# A minibinder against DNA polymerase III subunit chi

Target, DNA polymerase III subunit chi from Alphaproteobacteria: MTEILFYHLERHPLERVLPVLIEKSLGRGWRVVVETGSTERLQRLDETLWTYRDDSFLPHGVAGGPGEADQPVLLTTEPGNANRADIRFYVDRAVPESVDGYQRIVFLFDGHDPDAIAEARAAWKALRDGNDLTYWQQDANGRWEKKAGA

Starting binder, 74 residues: GRVVFHFLVIFPSGELLPIFVVMPKGEKPEIIAEEVKKEAIRQGVSEEDAQEIKEEALELLKKGDITHAKIKLR

Predicted complex (target, then binder):
């Protein structure tokens, strides 16, 4: 049984939402892994995490780089859990291999991309039995509403 | 165990240079700062700037129990 959250993005883009969720995860004392579907998106997220605030940043590394096993946040395009993360994010249409071994799984997907929505729905159906699923959707003002689950 | 220390160096030009070093947990600030200097040099930073980065990192490490910080070069 794994807690699995689906975040349907509307008003705010991934680059605005993801750093906040990572910051909260680090505040819980968790290690984080973020899987993205492309190297182009990985590079943009890497830049975002270094610069998302003027006076701070989120400490992180990229898979295959130095210190991989000890990074508090690891960005990757591949399966696996090299930094022993407690929470795994799937973004930019990344496809999960397994949800086992995490305290929490989070899917963030673009509500304006019909392919991303279809993939999120397929993941929901595949994962609903045996796991604790919650679906959050942003309204037009950027507020999160629970649409399904506990 | 081990800890990764992250420093984001901001040059007067506005250029950004991420530096991180993997250290044993509980390592002395002086040793951590020296490793940061070595990594800066390995990444092509001048000796003069790398020494400034070391000095700023050391000051920050001595002030608190930090694992990451920004360093704005003068």
């Amino acid at each position: 049984m794994t807690e699995i959250l689906f975040y349907h993005l509307e008003r705010h883009p991934l680059e605005r939402v993801l750093p906040v969720l990572i910051e909260k995860s680090l505040g819980r004392g968790w290690r984080v892994v973020v899987e993205t579907g492309s190297t182009e998106r990985l590079q943009r997220l890497d830049e975002t995490l270094w610069t998302y605030r003027d006076d701070s940043f989120l400490p992180h590394g990229v898979a295959g780089g130095p210190g991989e096993a000890d990074q508090p946040v690891l960005l990757t395009t591949e399966p696996g859990n090299a930094n022993r993360a407690d929470i795994r994010f799937y973004v930019d249409r990344a496809v999960p291999e397994s949800v086992d071994g995490y305290q929490r799984i989070v899917f963030l997907f673009d509500g304006h991309d019909p392919d991303a929505i279809a993939e999120a729905r397929a993941a929901w159906k595949a994962l609903r039995d045996g796991n604790d699923l919650t679906y959050w959707q942003q309204d037009a003002n950027g507020r999160w509403e629970k649409k399904a689950g506990a | 165990g081990r800890v990764v220390f992250h420093f984001l160096v901001i040059f007067p030009s506005g250029e950004l240079l991420p530096i991180f070093v993997v250290m044993p947990k509980g390592e002395k600030p002086e040793i951590i700062a020296e490793e940061v200097k070595k990594e800066a040099i390995r990444q092509g930073v001048s000796e003069e700037d790398a020494q400034e980065i070391k000095e700023e990192a050391l000051e920050l490490l001595k002030k608190g129990d930090i694992t990451h910080a920004k360093i704005k070069l003068r």

The site on the target combines a helix carrying Trp50 with loop residues between Arg53 and Pro72. Trp50, Phe57 and Pro59 offer nonpolar surface, while Asp70, Gln71 and the loop backbone offer polar partners. The binder faces them with three strands: Val4, His6 and Leu8 on the first, Pro18 and Phe20 on the second, and His68 and Lys70 on the third.

All structures and binding outcomes here come from computation, and none has been measured. Each mutant is made from the running best, initially the starting binder, and compared with it.

## The strands facing Trp50, Phe57 and Gln71

H6R changes the binder's His6, which rests against the target's Trp50, Phe57, Pro59 and Pro72 and hydrogen-bonds to Gln71 and the backbone of His60. The mutant is predicted to bind far more weakly. It has no reliably modelled placement on the target, so new contacts cannot be read. A long, charged arginine probably fits poorly where a compact ring meets both polar and nonpolar neighbours.

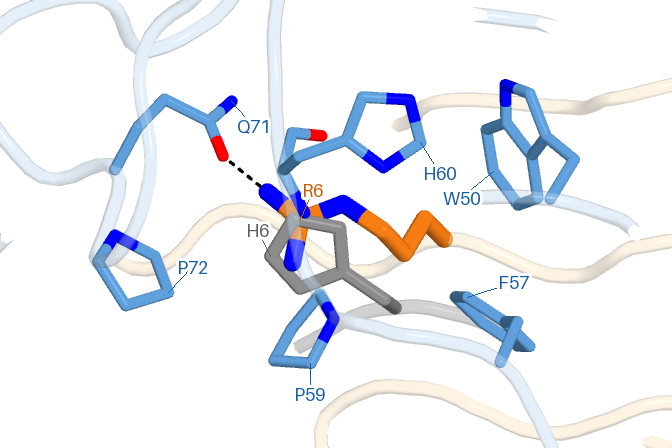
H6R among target Trp50, Phe57, Pro59, His60, Gln71 and Pro72, with the old side chain gray, the new one orange and target residues blue. In every panel, a dashed line is a polar contact in that particular model; some don't hold up in repeat predictions, and the text doesn't count them.

P18I replaces a second-strand proline that lies against the target's Trp50. The change is predicted to be tolerated without gain, and Pro18 stays. Isoleucine touches the same tryptophan, apparently exchanging one nonpolar contact for an equivalent one.

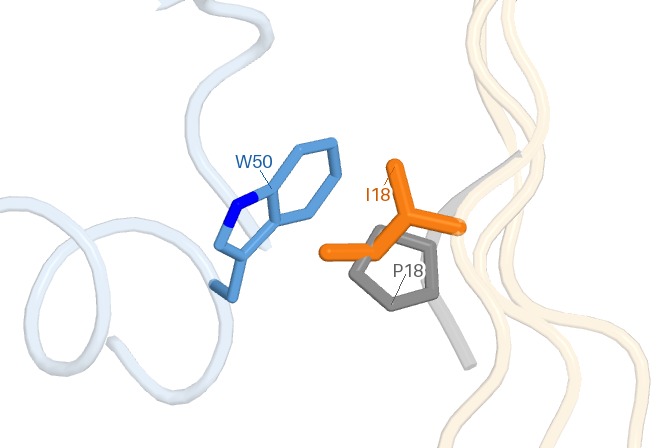
P18I beside target Trp50.

V4N and F20Y come together. The binder's Val4 touches target Asp70 and Gln71, and its Phe20 touches Pro66. Predicted binding is much weaker, and no dependable bound arrangement emerges. Both changes add polar groups that may be costly to bury, but their effects cannot be separated.

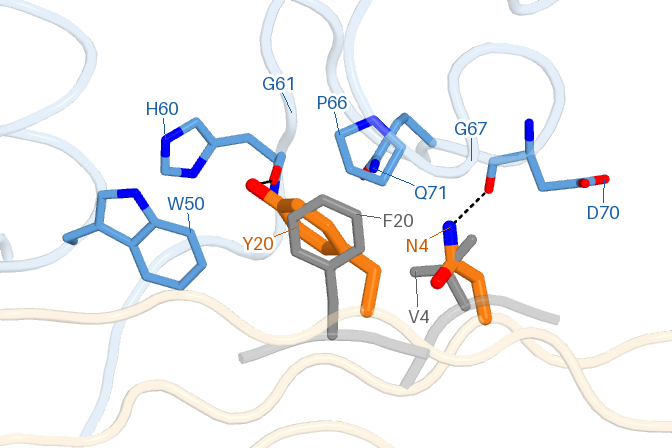
V4N and F20Y with target Trp50, Pro66, Asp70 and Gln71.

On the third strand, H68M alters a histidine lying on the target's Phe57 and Pro59. This mutant is predicted to bind about as tightly as the running best and is not kept. Methionine covers both residues, though the binder's Val4 loses contact with Gln71. A ring seems unnecessary at position 68.

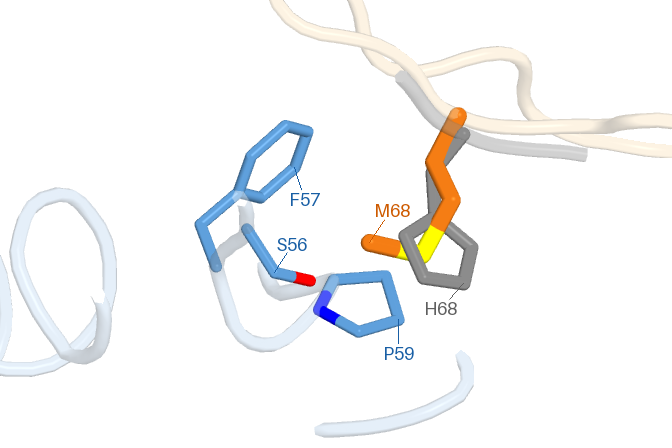
H68M near target Ser56, Phe57 and Pro59.

H6Y puts a larger ring in place of the histidine that bonds to target His60 and Gln71. The change is predicted to be damaging. Tyrosine keeps the nonpolar contacts and a hydrogen bond to Gln71, but the bond to the His60 backbone disappears, as does the contact of binder Val4 with Gln71. Together with H6R, this suggests that histidine's size and hydrogen-bond geometry both matter.

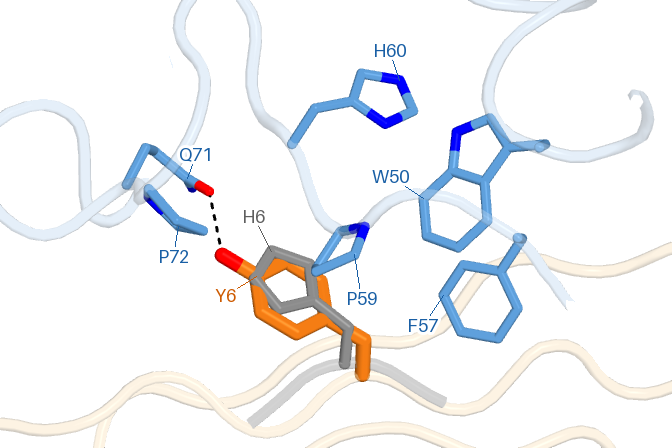
H6Y among target Trp50, Phe57, Pro59, His60, Gln71 and Pro72.

H68F returns to the binder histidine over target Phe57 and Pro59. Predicted binding is essentially unchanged, so His68 remains. Phenylalanine meets the same pair, while binder His6 loses its Trp50 contact. Three different side chains fare alike here, so covering the patch may matter more than the exact chemistry.

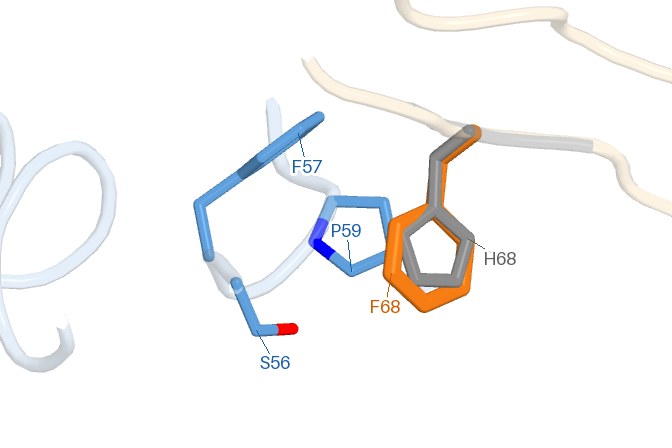
H68F near target Ser56, Phe57 and Pro59.

Next door, A69M lengthens an alanine that only grazes the target's Phe57. It is predicted to be tolerated, with no advantage, and is not carried forward. Methionine also just brushes Phe57, so its extra length appears to add little to the interface.

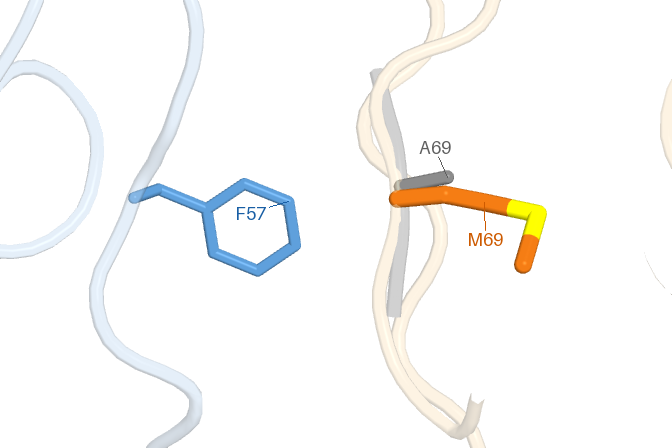
A69M beside target Phe57.

F20Q replaces the second-strand phenylalanine that sits on target Pro66. The mutant is predicted to bind more tightly and becomes the running best. Gln20 gives up Pro66 and hydrogen-bonds to the target's Gln71. An amide can both donate and accept hydrogen bonds, and this pairing is probably worth more than the ring's contact with proline.

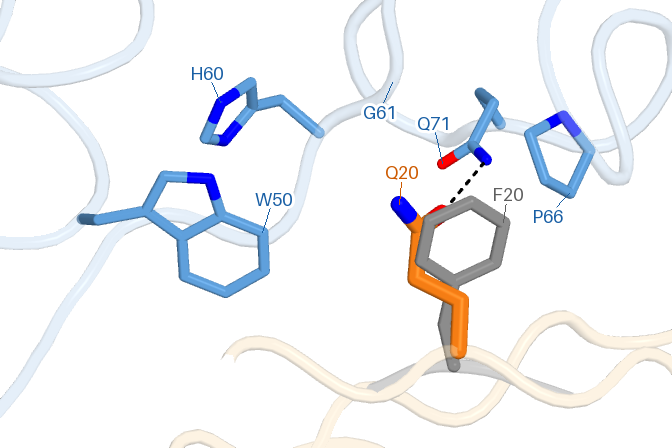
F20Q with target Trp50, His60, Gly61, Pro66 and Gln71.

## The aromatic patch and its margins

L8V shortens the first-strand leucine that contacts target Trp50 and Phe57. The change is predicted to be tolerated but no better, and Leu8 stays. Valine still reaches both rings, and its branched side chain seems to supply enough nonpolar surface.

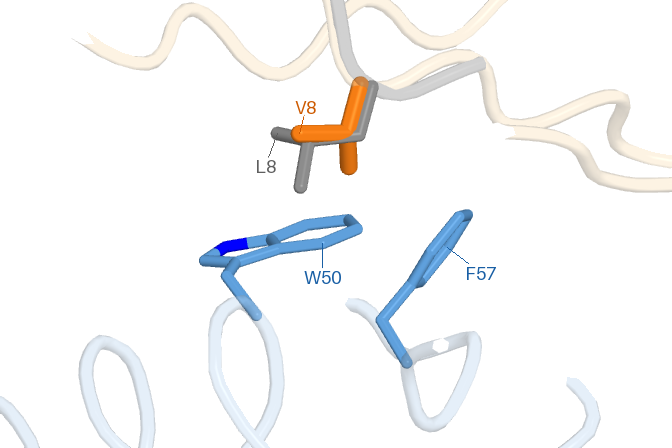
L8V against target Trp50 and Phe57.

L16G and A69G remove two binder side chains at the margins: Leu16, on the second strand, skims target Thr51, and Ala69 skims Phe57. The pair is predicted to be advantageous, and both glycines enter the running best. Gly16 has no persistent target contact, and Gly69 still only skims Phe57. The contacts do not explain the gain, and neither change can be credited alone.

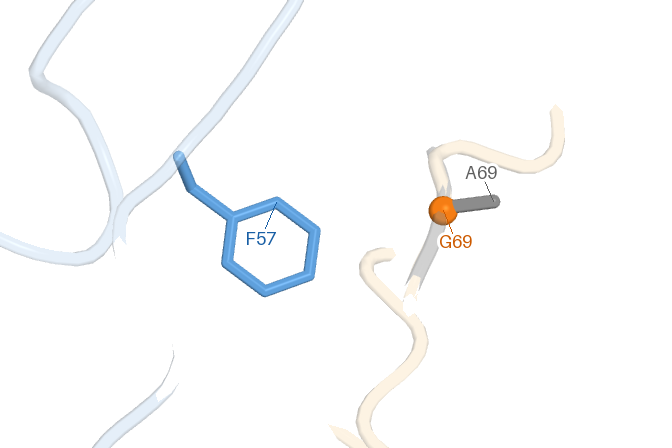
A69G beside target Phe57.

## From Asp70 across to Trp50

R2S and V4I both alter the first strand. The binder's Arg2 makes slight contact with target Asp70, and Val4 now nestles against Gly67 as well as Asp70 and Gln71. The mutant is predicted to bind more weakly. Ser2 gains a hydrogen bond to Asp70, while Ile4 keeps Asp70 and Gln71 but loses Gly67. A poorer fit to the loop or the loss of positive charge near Asp70 could be responsible.

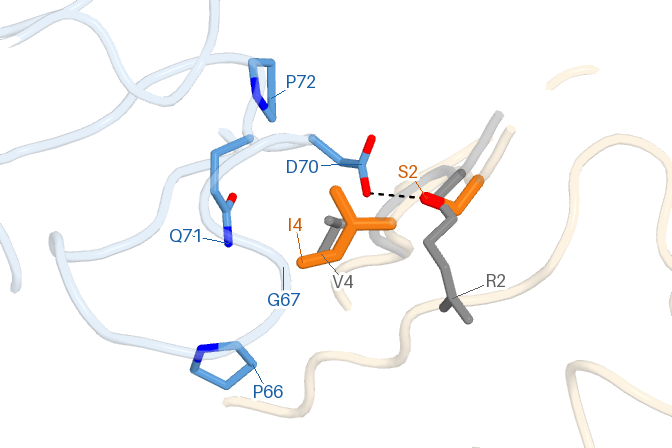
R2S and V4I along target Pro66, Gly67, Asp70, Gln71 and Pro72.

L8A cuts the binder leucine on target Trp50 and Phe57 down to a methyl side chain. This is predicted to be damaging. Alanine still touches both rings, so no partner is lost. It presumably covers less of them than leucine or valine does.

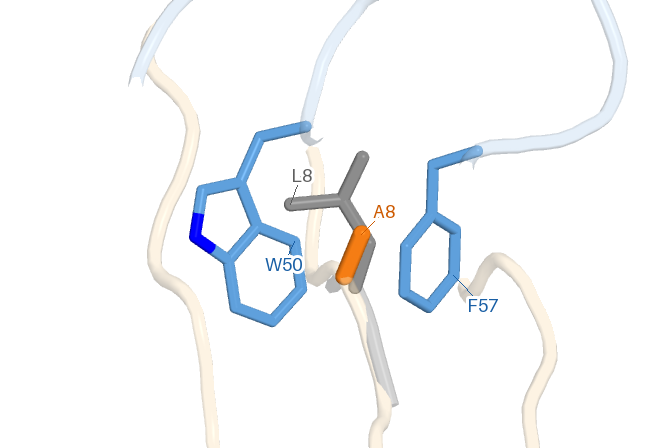
L8A against target Trp50 and Phe57.

Q20F restores the original residue in place of the binder's Gln20, which at this stage touches target Trp50 besides bonding to Gln71. Predicted binding weakens, and Gln20 stays. Phenylalanine returns to Pro66 and makes neither of those contacts, and binder Val4 loses Gly67. The preference for glutamine thus holds in a second background, supporting a role for its hydrogen bond.

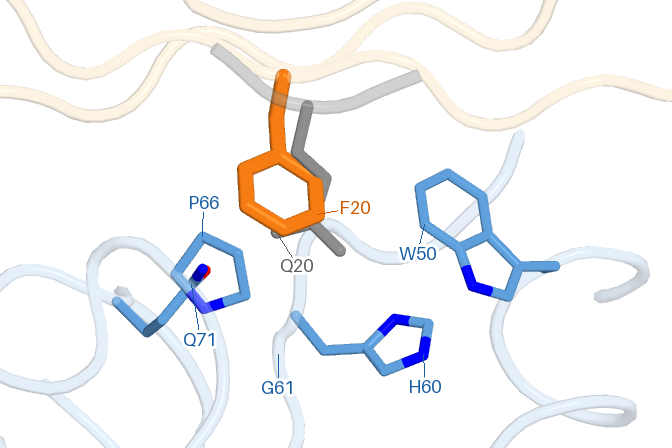
Q20F with target Trp50, His60, Gly61, Pro66 and Gln71.

F7M and I19K change residues on the binder's first and second strands. Phe7 has only glancing contact with target Trp50 and Phe57, and Ile19 with Trp50. The mutant is predicted to bind far more weakly. Neither new residue holds a steady target contact, but so small a loss hardly explains the result. Side chains alternate sides along a strand, so these two may face the binder's own core, which either change could disturb.

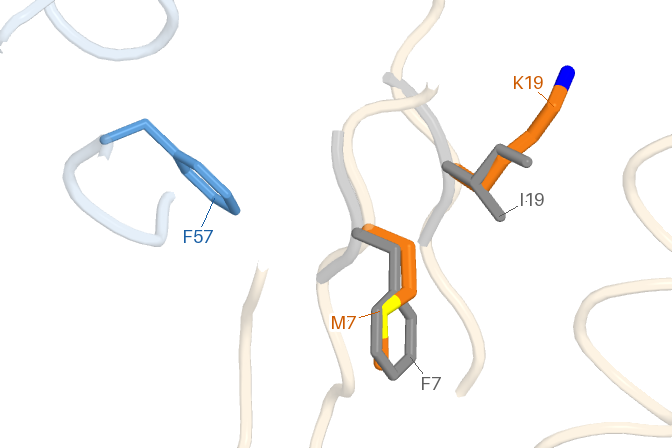
F7M and I19K with target Phe57.

## The target helix and neighbouring loops

P18K places lysine where the binder's proline rests on target Trp50. The change is predicted to be advantageous and joins the running best. Lys18 keeps the Trp50 contact and adds a salt bridge to Glu47 on the target helix. Its hydrocarbon stem can lie along the ring while its charged tip reaches the acid. Since isoleucine brings no gain here, the charge is the likely benefit.

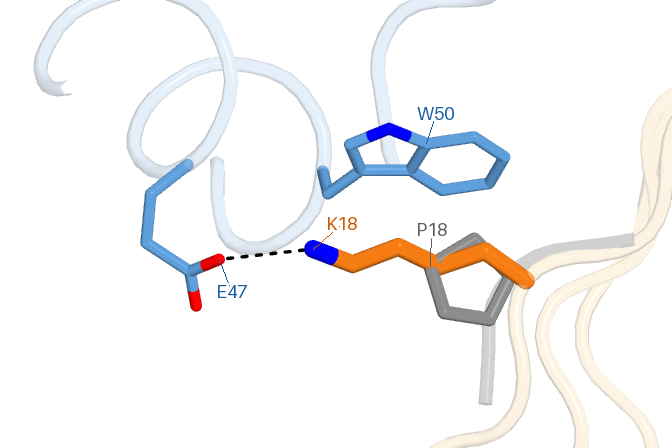
P18K beside target Glu47 and Trp50.

L8W and G69F introduce two large rings into the binder, replacing the leucine on target Trp50 and Phe57 and the glycine that grazes Phe57. Together they are predicted to be severely damaging. Trp8 keeps both partners and adds Thr51, while Phe69 hardly engages Phe57. Meanwhile, the binder's Lys70 loses its hydrogen bond to the Ser56 backbone and its packing against Ser56 and Phe57. Bulk from either change may shift the third strand away from this loop.

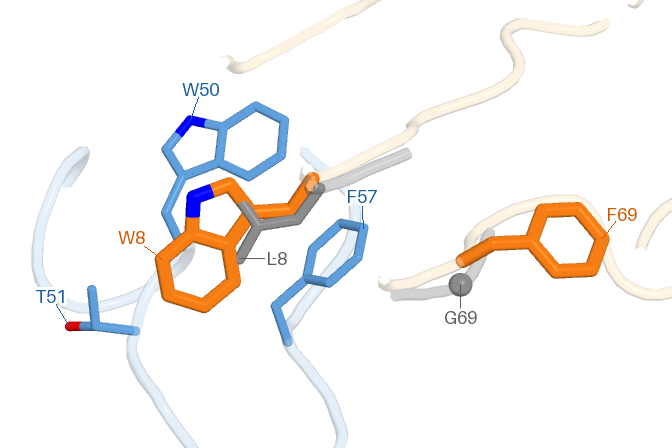
L8W and G69F with target Trp50, Thr51 and Phe57.

V4I now appears alone, enlarging the binder valine that contacts target Gly67, Asp70 and Gln71. The mutant is predicted to bind more weakly. Ile4 again loses Gly67, and binder Gln20 comes away from Trp50. One extra carbon seems enough to upset the fit, so V4I may also contribute to the earlier loss alongside R2S.

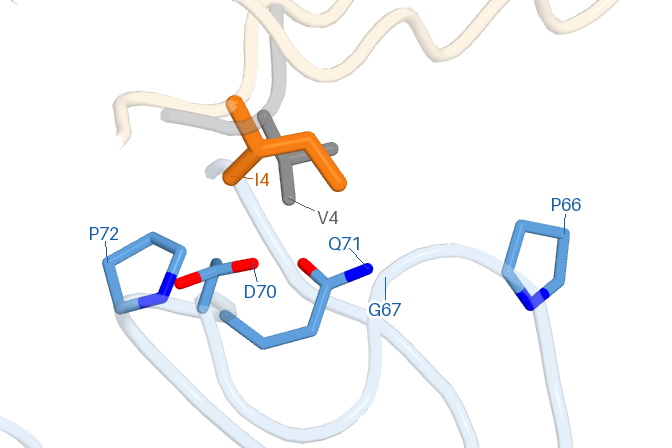
V4I along target Pro66, Gly67, Asp70, Gln71 and Pro72.

K18V replaces the binder lysine that pairs with target Glu47 and lies on Trp50. Predicted binding is much weaker, and Lys18 stays. Valine retains Trp50 but cannot form the salt bridge, and the binder's Leu8 and Gln20 both lose contact with Trp50. This wider loosening may explain why the drop exceeds the gain from P18K.

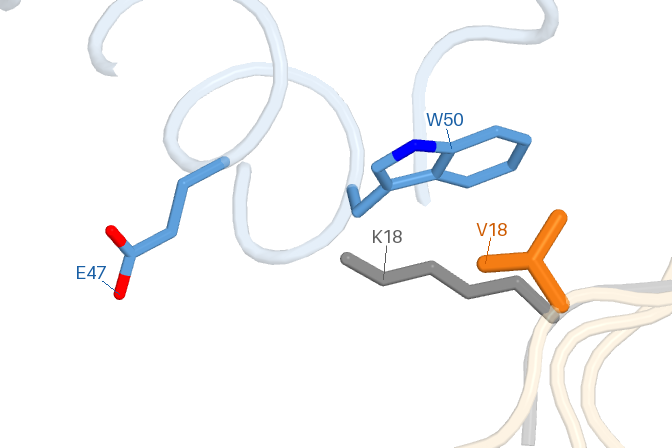
K18V beside target Glu47 and Trp50.

## The whole interface

The overall best design carries L16G, P18K, F20Q and A69G. It is predicted to bind far more tightly than the starting binder, and its interface is modelled with confidence.

Final binder: GRVVFHFLVIFPSGEGLKIQVVMPKGEKPEIIAEEVKKEAIRQGVSEEDAQEIKEEALELLKKGDITHGKIKLR

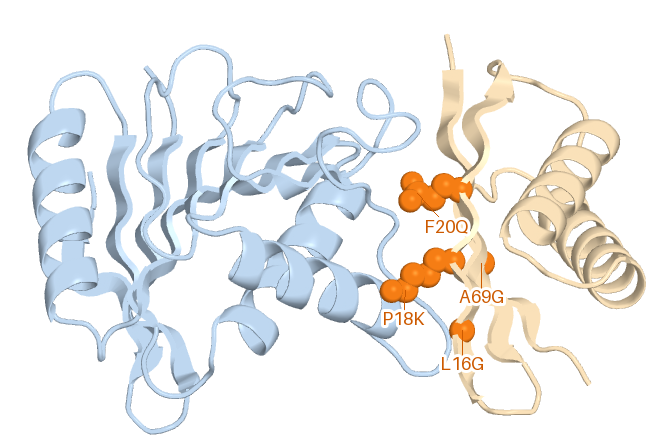
The final complex, with the target pale blue, the binder pale orange and side chains that differ from the start as orange spheres.

Against this target, the predictions favor a histidine at binder position 6, set among Trp50, Phe57, Pro59 and Pro72 and hydrogen-bonded to Gln71 and the His60 backbone. On the second strand, they favor side chains that touch Trp50 while reaching a polar partner: lysine at 18 for Glu47, and glutamine at 20 for Gln71. Position 4 does best with valine, position 8 with leucine or valine, and position 68 accepts histidine, methionine or phenylalanine. In the final model, binder Lys70 bonds to the backbone of target Arg53, Asp54 and Ser56, and Arg2 forms a salt bridge with Asp70, though no mutant isolates either contribution.

The predictions disfavor arginine or tyrosine at 6, isoleucine at 4, alanine at 8, phenylalanine at 20 and loss of the charge at 18. On the evidence of paired changes only, they also argue against asparagine at 4 with tyrosine at 20, large rings at 8 and 69, and methionine at 7 with lysine at 19, where the original residues may support the binder's fold.